Substitutions in a minibinder against a carrier domain-containing protein

The target was a carrier domain-containing protein, possibly a single domain of it. Its site was mostly helical, with contributions from strands, loops and both ends of the chain.

Target sequence: MAVIDFARTSFPDDAAWHLQISGGLDSATMGSLLLLVNERNSATAGAFQKASKPGPVDRIVLSAVYADAARIMVEHALNQDDFTEDTDFPEGSLGATLLNLVEQLFPGQSITDIRLRRQQSPALFASDLQAAVKIFKV

Starting sequence of the 67-residue minibinder: MKLKELKSYSSESKGKKYLMPFDFKDEDHGLAFFAEYDEETKKYVFHFFDQSIKELTEEEVEEALSR

In silico complex, binder last:
């Protein structure tokens, strides 16, 4: 994670955060995911500054970040043609991490069924993600 | 993965060090999102996608990573 001024980047100046995902599904997870936080968003930057002892508002802000990060990771996984339940991802790979996340958020559901649900009911799929991450249940 | 290797992926911003332990999994809470080392308590404060927070000693982190 890095706290930076988005005005010095190609990101929108008023975006609060950006989850950067790079590399393929066989790439190491630890080098593939980076959360960027806009230092000009005092609520978000302040919540991460206080993350070891967050107040009530900080927990709400962090909950929103966690929910959005989970959504971005799930969307990324479902957009990869080689993301299937039959794929043997290397241990510590991005693909293994994304599969673990999807199984945690949608227990007992096949990736094929999850893709179909997302395609047919995108608004409901967004609500499913909010429930799965227990958004704001802090 | 070992704690030394996890620490090599640490980042620093505004004088605080952060870990992005996305492949760290807790038996009760699932995947971690990020962690911060608290110098006062000498513990890692882990934040999970299920909204939970868990404090872990360095030894507890090393044990979890060795599984």
């Amino acid at each position: 994670m890095a706290v930076i001024d988005f005005a010095r980047t190609s990101f929108p100046d008023d975006a609060a955060w950006h989850l950067q995902i790079s590399g393929g599904l066989d790439s190491a997870t630890m080098g593939s995911l980076l959360l960027l936080v806009n230092e000009r968003n005092s609520a978000t930057a302040g919540a991460f500054q206080k993350a070891s002892k967050p107040g009530p508002v900080d927990r709400i802000v962090l909950s929103a970040v966690y929910a959005d990060a989970a959504r971005i990771m799930v969307e990324h996984a479902l957009n990869q043609d080689d993301f299937t339940e039959d794929t043997d991802f290397p241990e510590g790979s991005l693909g293994a991490t994304l599969l673990n996340l999807v199984e945690q958020l949608f227990p007992g559901q096949s990736i094929t069924d999850i893709r179909l649900r997302r395609q047919q009911s995108p608004a409901l799929f967004a609500s499913d993600l909010q429930a799965a991450v227990k958004i704001f249940k802090v | 993965m070992k704690l030394k290797e996890l620490k090599s992926y640490s980042s620093e911003s505004k004088g605080k060090k952060y870990l992005m332990p996305f492949d760290f999994k807790d038996e009760d809470h699932g995947l971690a999102f990020f962690a911060e080392y608290d110098e006062e308590t000498k513990k890692y404060v882990f934040h999970f996608f299920d909204q939970s927070i868990k404090e872990l000693t360095e030894e507890e982190v090393e044990e979890a990573l060795s599984r």

Nothing was measured in a laboratory: all structures were predicted, and each effect was judged from the computed interface. Each candidate was made from and compared with the best design so far, called the reference.

(1) K14A/Y18G was computed to be neutral, and the starting design remained the reference. Binder loop residue Lys14 had only grazed target Glu39 and Gln49, and alanine made no lasting contact. In the binder's second strand, Tyr18 had rested on target Met1, whereas glycine formed a backbone-to-backbone hydrogen bond with it. Binder Met20 gained packing on target Leu35, while binder Ser11 and Lys16 lost hydrogen bonds, so gains and losses may have balanced.

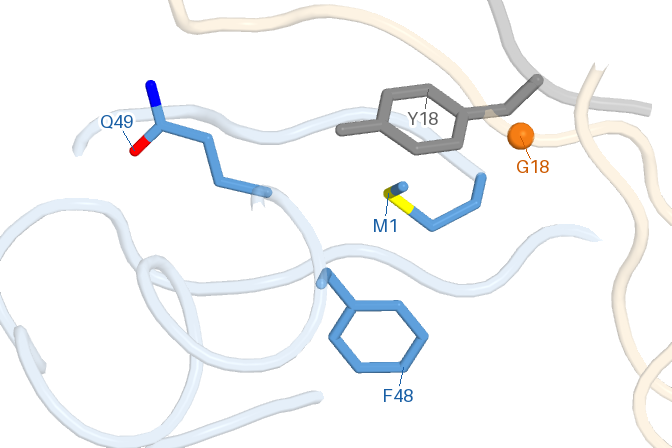
Y18G is shown near target Met1, Phe48 and Gln49, with the old side chain in gray, the new residue in orange and target residues in blue. Only one of the repeated predictions is pictured each time, with dashes for its possible hydrogen bonds; the description keeps to bonds found in a majority of the models.

(2) E36V, in the binder's third strand, was computed to be favorable and was carried forward. Glutamate had hydrogen-bonded to the backbone of target Ser52. Valine instead packed against target Ala51 and Ser52, and binder Phe34 gained contact with target Leu62. A compact, branched side chain suits a strand and probably covered this patch without the cost of partly burying a charge.

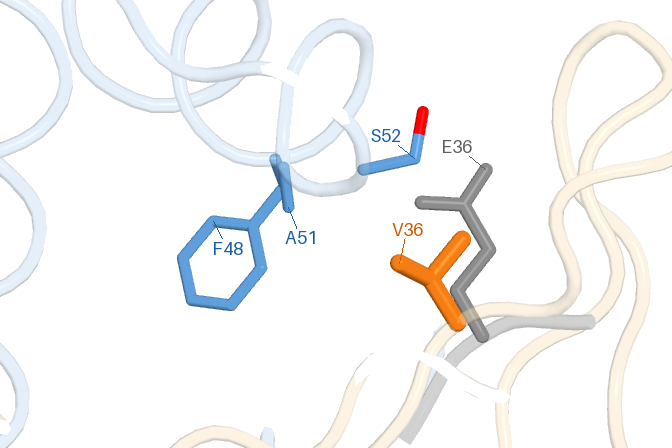
E36V is shown with target Phe48, Ala51 and Ser52.

(3) For H47D/F49I, the computed effect was strongly unfavorable. In the reference, binder His47 in the fourth strand had packed against target Ala51 and Tyr66 and hydrogen-bonded to both. Binder Phe49, in the following loop, had lain against target Tyr66, Ala69, Ala70, Met73 and Leu101. The candidate could not be placed reliably. Either a new charge or reduced coverage of this hydrophobic surface could have been responsible.

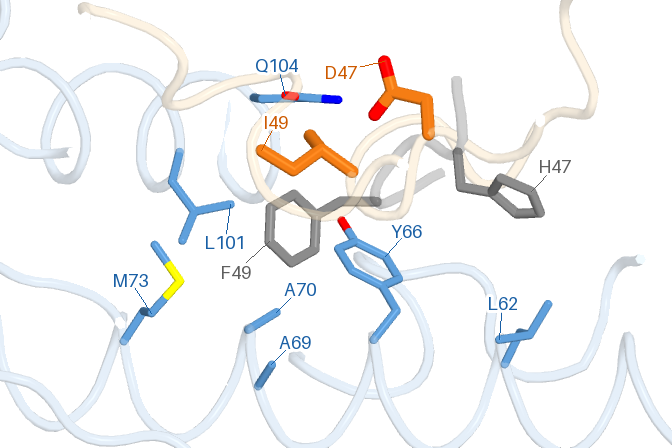
H47D/F49I is shown with target Tyr66, Ala69, Ala70, Met73 and Leu101.

(4) The loop substitutions E40R/F49V were computed to be unfavorable. Binder Glu40 had formed a salt bridge with target Lys53, whereas the positively charged arginine found no stable partner. Valine retained only target Leu101 from the broad patch that Phe49 had covered. Both losses were plausible causes and could not be separated.

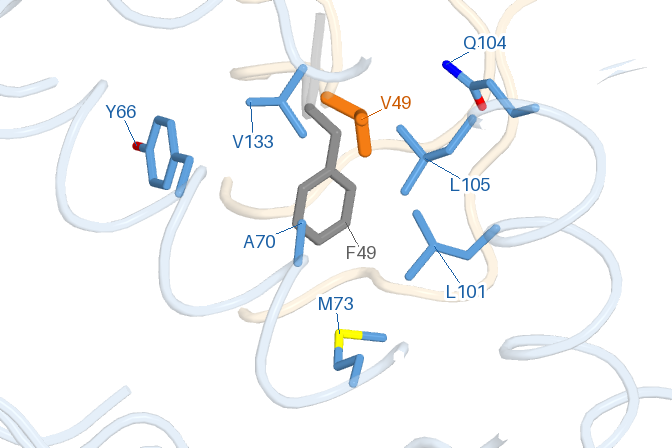
F49V is shown with target Tyr66, Ala70, Met73 and Leu101.

(5) S13Y/D23L was computed to be favorable, and this candidate became the reference. In the binder's first strand, tyrosine kept serine's contact with target Val3 and also reached target Ala45. Binder loop residue Asp23 had only skimmed the surface, whereas leucine packed against target Thr29, Met30 and Gly92. Each substitution added nonpolar contact, so either or both may have helped.

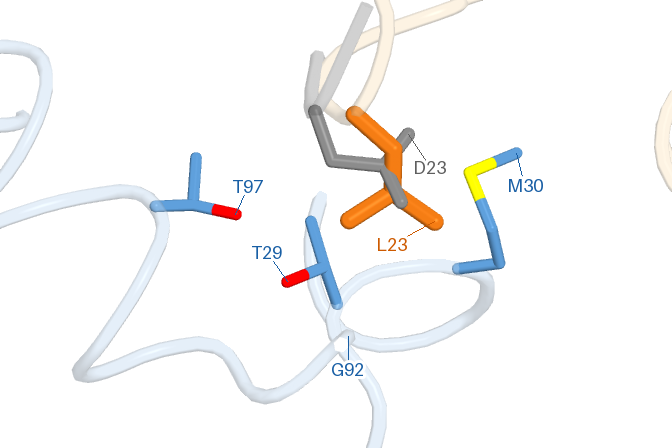
D23L is shown with target Thr29, Met30, Gly92 and Thr97.

(6) D38I, in the binder's third strand, made no appreciable computed difference and was not retained. Isoleucine lay against target Ser52 just as aspartate had, which suggested that this contact did not require a negative charge.

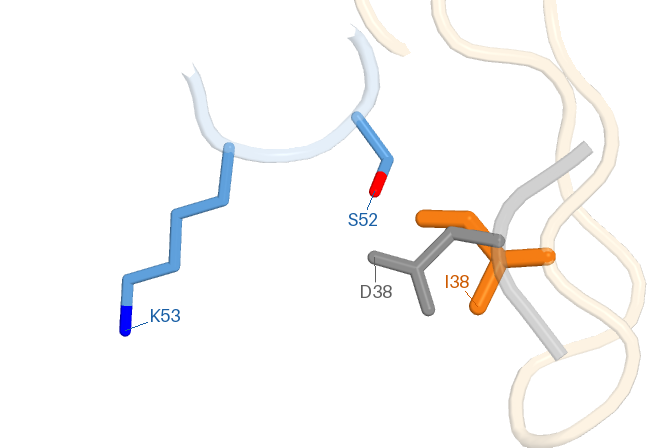
D38I is shown with target Ser52 and Lys53.

(7) At the same position, D38E was computed to be strongly unfavorable. Glutamate lost the contact with target Ser52, and the binder shifted on the target. Since aspartate and isoleucine were both accommodated, the longer reach of the charged group may have been the difficulty, although the lost contact alone hardly explained so large an effect.

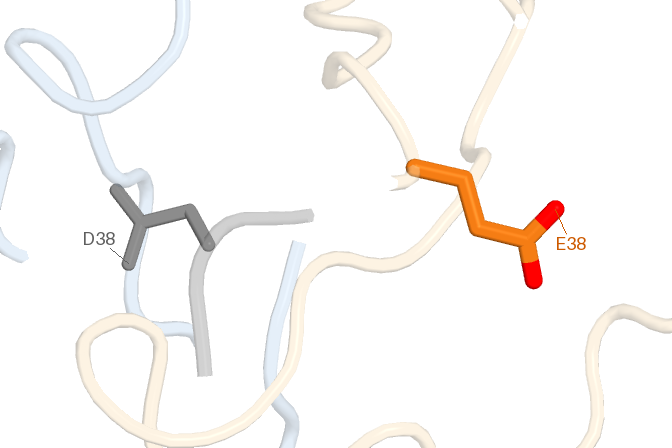
D38E is shown with the old binder laid onto the new pose and no target residue near enough to draw.

(8) E5M/Y13S had a strongly unfavorable computed effect. In the binder's first helix, Glu5 had made no persistent contact. Methionine reached target Met30, but binder Met1 and Leu23 lost their packing on that residue. Serine at binder position 13 gave up target Ala45 and scarcely reached target Val3. Removal of the tyrosine, competition around target Met30, or both could have accounted for the result.

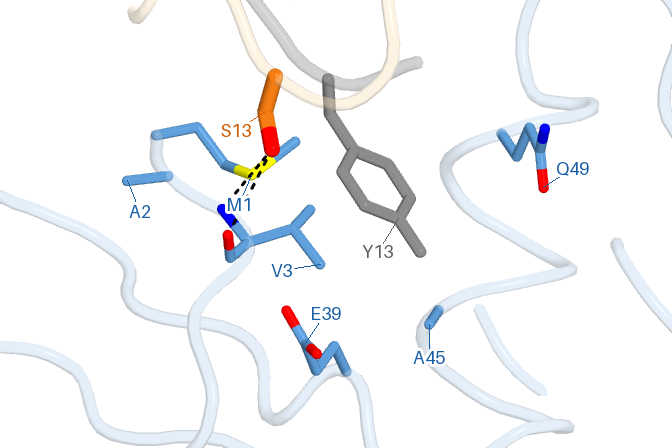
Y13S is shown with target Met1, Val3, Ala45 and Gln49.

(9) S11F, in the binder's first strand, was computed to be strongly unfavorable. Serine had hydrogen-bonded to the backbone of target Met1, and no dependable arrangement of the complex emerged with phenylalanine. The ring could not supply that side-chain bond and was probably too bulky so near the target backbone.

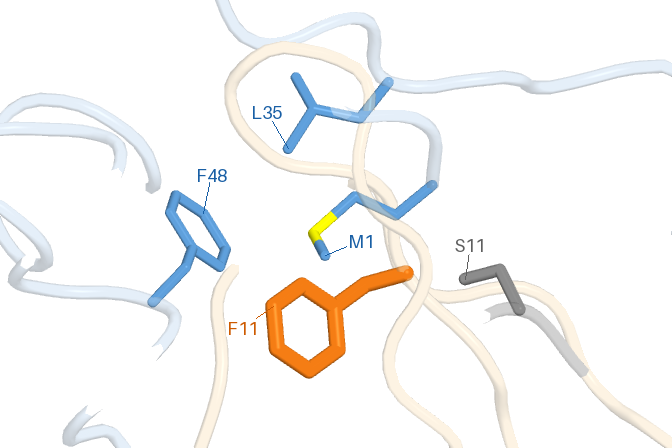
S11F is laid onto the reference pose beside target Met1, Leu35 and Phe48.

(10) Q51N, in the binder's fifth strand, was computed to be favorable and entered the reference. Like glutamine, asparagine hydrogen-bonded to target Ser63 and, through its own backbone, to target Arg59. Its bond to the target backbone moved from Val133 to Lys134, and its packing moved from target Ser63, Tyr66 and Lys134 to Lys137 and Val138. The shorter amide appeared to fit better between the target's helix and its C-terminal tail.

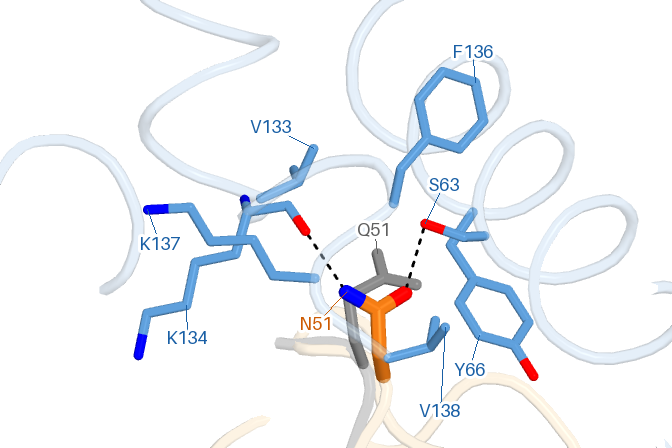
Q51N is shown with target Ser63, Tyr66, Val133, Lys134, Lys137 and Val138.

(11) The computed effect of D50N was strongly unfavorable. Binder loop residue Asp50 had made only glancing contact with target Val133 and Lys137, yet the candidate could not be positioned with confidence. The contacts did not explain this. The charge may have attracted target Lys137 or helped shape the binder loop.

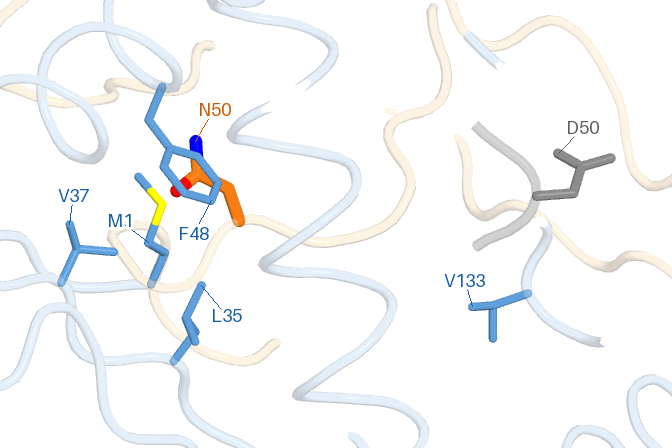
D50N is laid onto the reference pose, with target Met1, Leu35, Val37, Phe48 and Val133 drawn.

(12) F33D, in the binder's third strand, was computed to be unfavorable. Phenylalanine had packed against target Leu35, Val65, Tyr66 and Ala69, of which aspartate kept only Tyr66. Binder Met20 also lost target Leu35, and binder His47 lost its hydrogen bond to target Tyr66. A short, charged side chain was presumably a poor match for this hydrophobic patch.

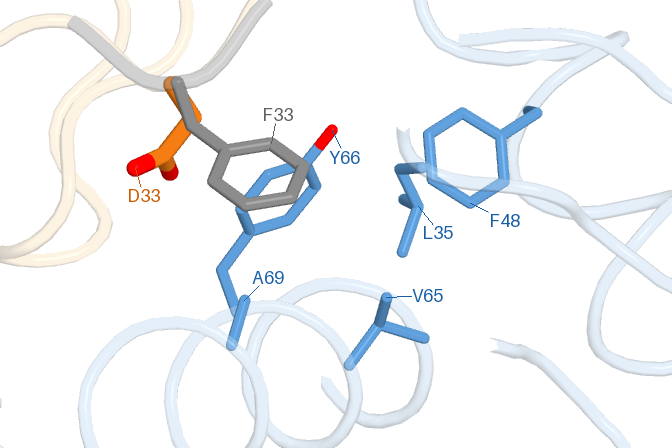
F33D is shown with target Leu35, Phe48, Val65, Tyr66 and Ala69.

(13) K25H/F49W was computed to be strongly unfavorable, and the candidate's placement was uncertain. Binder loop residue Lys25 had only brushed target Asn100, whereas binder Phe49 had covered the hydrophobic patch around target Ala69 and Ala70. Crowding by the larger tryptophan was a plausible cause, but an effect of the histidine could not be excluded.

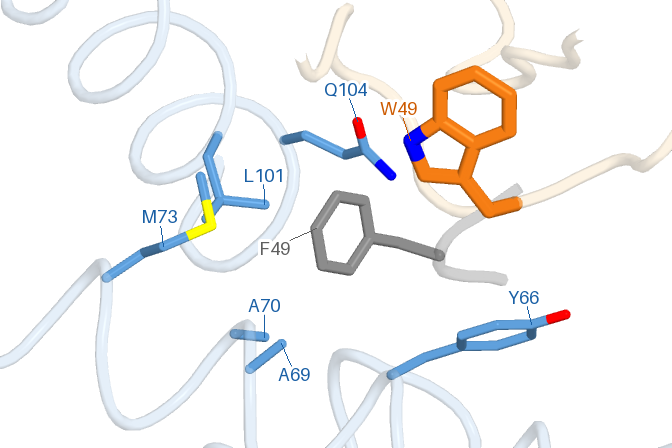
F49W is laid onto the reference pose beside target Tyr66, Ala69, Ala70, Met73 and Leu101.

(14) For N51L, the computed outcome was strongly unfavorable, with no reliable model of the complex. Binder Asn51 had hydrogen-bonded to target Ser63 and the backbone of target Lys134. Leucine is similar in size but has no polar side-chain atoms, which pointed to a need for those bonds.

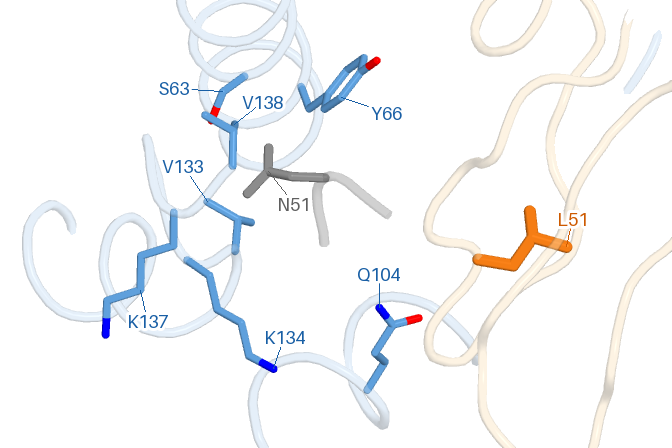
N51L is laid onto the reference pose beside target Ser63, Lys134, Lys137 and Val138.

(15) N51Y was computed to be strongly unfavorable as well and gave no trustworthy placement. Tyrosine can form hydrogen bonds, but its hydroxyl sits at the far end of a rigid ring. It probably could not reproduce asparagine's short link between target Ser63 and Lys134.

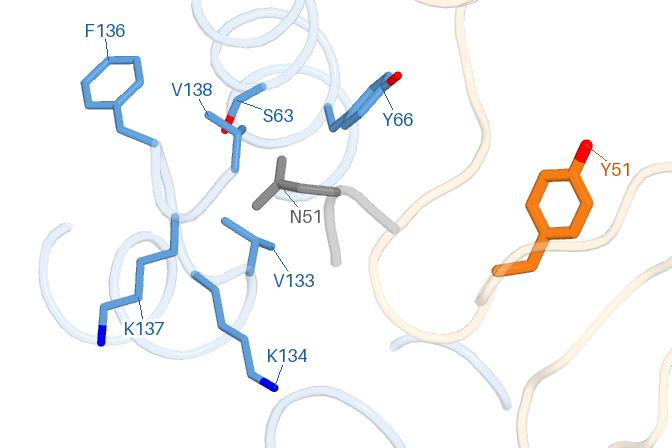
N51Y is laid onto the reference pose beside target Ser63, Tyr66, Lys134 and Val138.

(16) The loop substitution F22I was computed to be neutral and was not kept. Phenylalanine had contacted target Thr29, Leu33 and Met73, while isoleucine contacted target Leu33 and Thr97. Nearby, binder Met20 gained packing on target Leu34. This part of the site seemed to accept an aliphatic side chain as readily as an aromatic one.

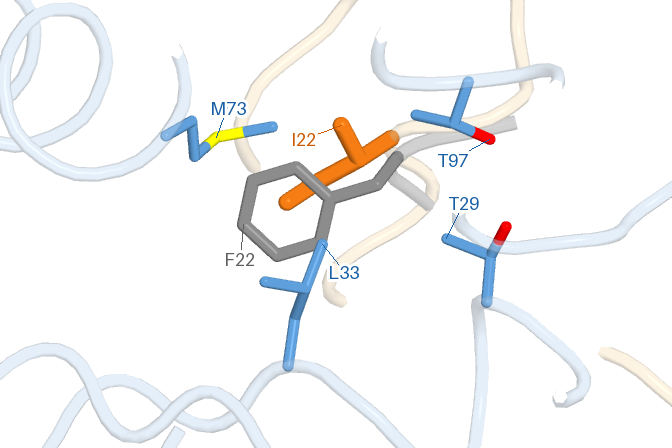
F22I is shown with target Thr29, Leu33, Met73 and Thr97.

The best design was candidate 10, which carried S13Y/D23L/E36V/Q51N. It was computed to be far more favorable than the starting design, and its interface was predicted with confidence.

Final sequence: MKLKELKSYSSEYKGKKYLMPFLFKDEDHGLAFFAVYDEETKKYVFHFFDNSIKELTEEEVEEALSR

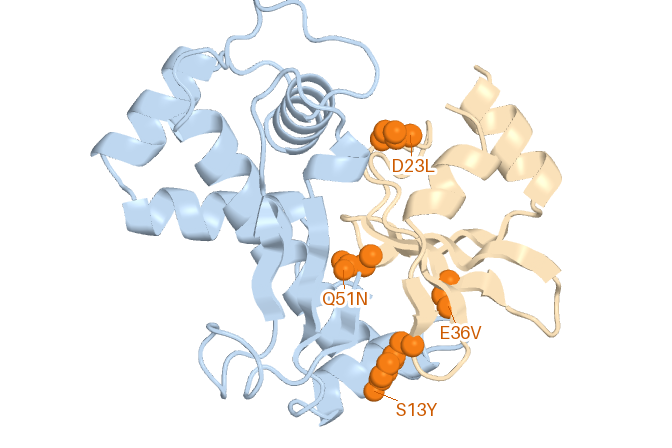
The final complex is shown with the target in pale blue, the binder in pale orange and the side chains that differ from the start as orange spheres.

Overall, the predictions favored hydrophobic coverage of the target helix around Tyr66 and Ala69, supplied by binder Phe33 and Phe49, with binder His47 hydrogen-bonding alongside. Every candidate that replaced Phe49 was unfavorable, although each carried a second substitution. Around this core, the predictions favored valine at binder position 36 against target Ala51 and Ser52. They also favored binder Tyr13 and Leu23, introduced as a pair, against target Val3 and Met30 respectively. Binder position 22 accepted phenylalanine or isoleucine, and position 38 accepted aspartate or isoleucine.

The favored polar residues on the binder were short: Ser11 against the target's N-terminal backbone, Asp50 in the loop, and Asn51 bridging target Ser63 and the C-terminal tail. The predictions argued against aspartate at binder position 33, a bulky ring at 11, glutamate at 38, a neutral amide at 50, and a nonpolar or large aromatic side chain at 51.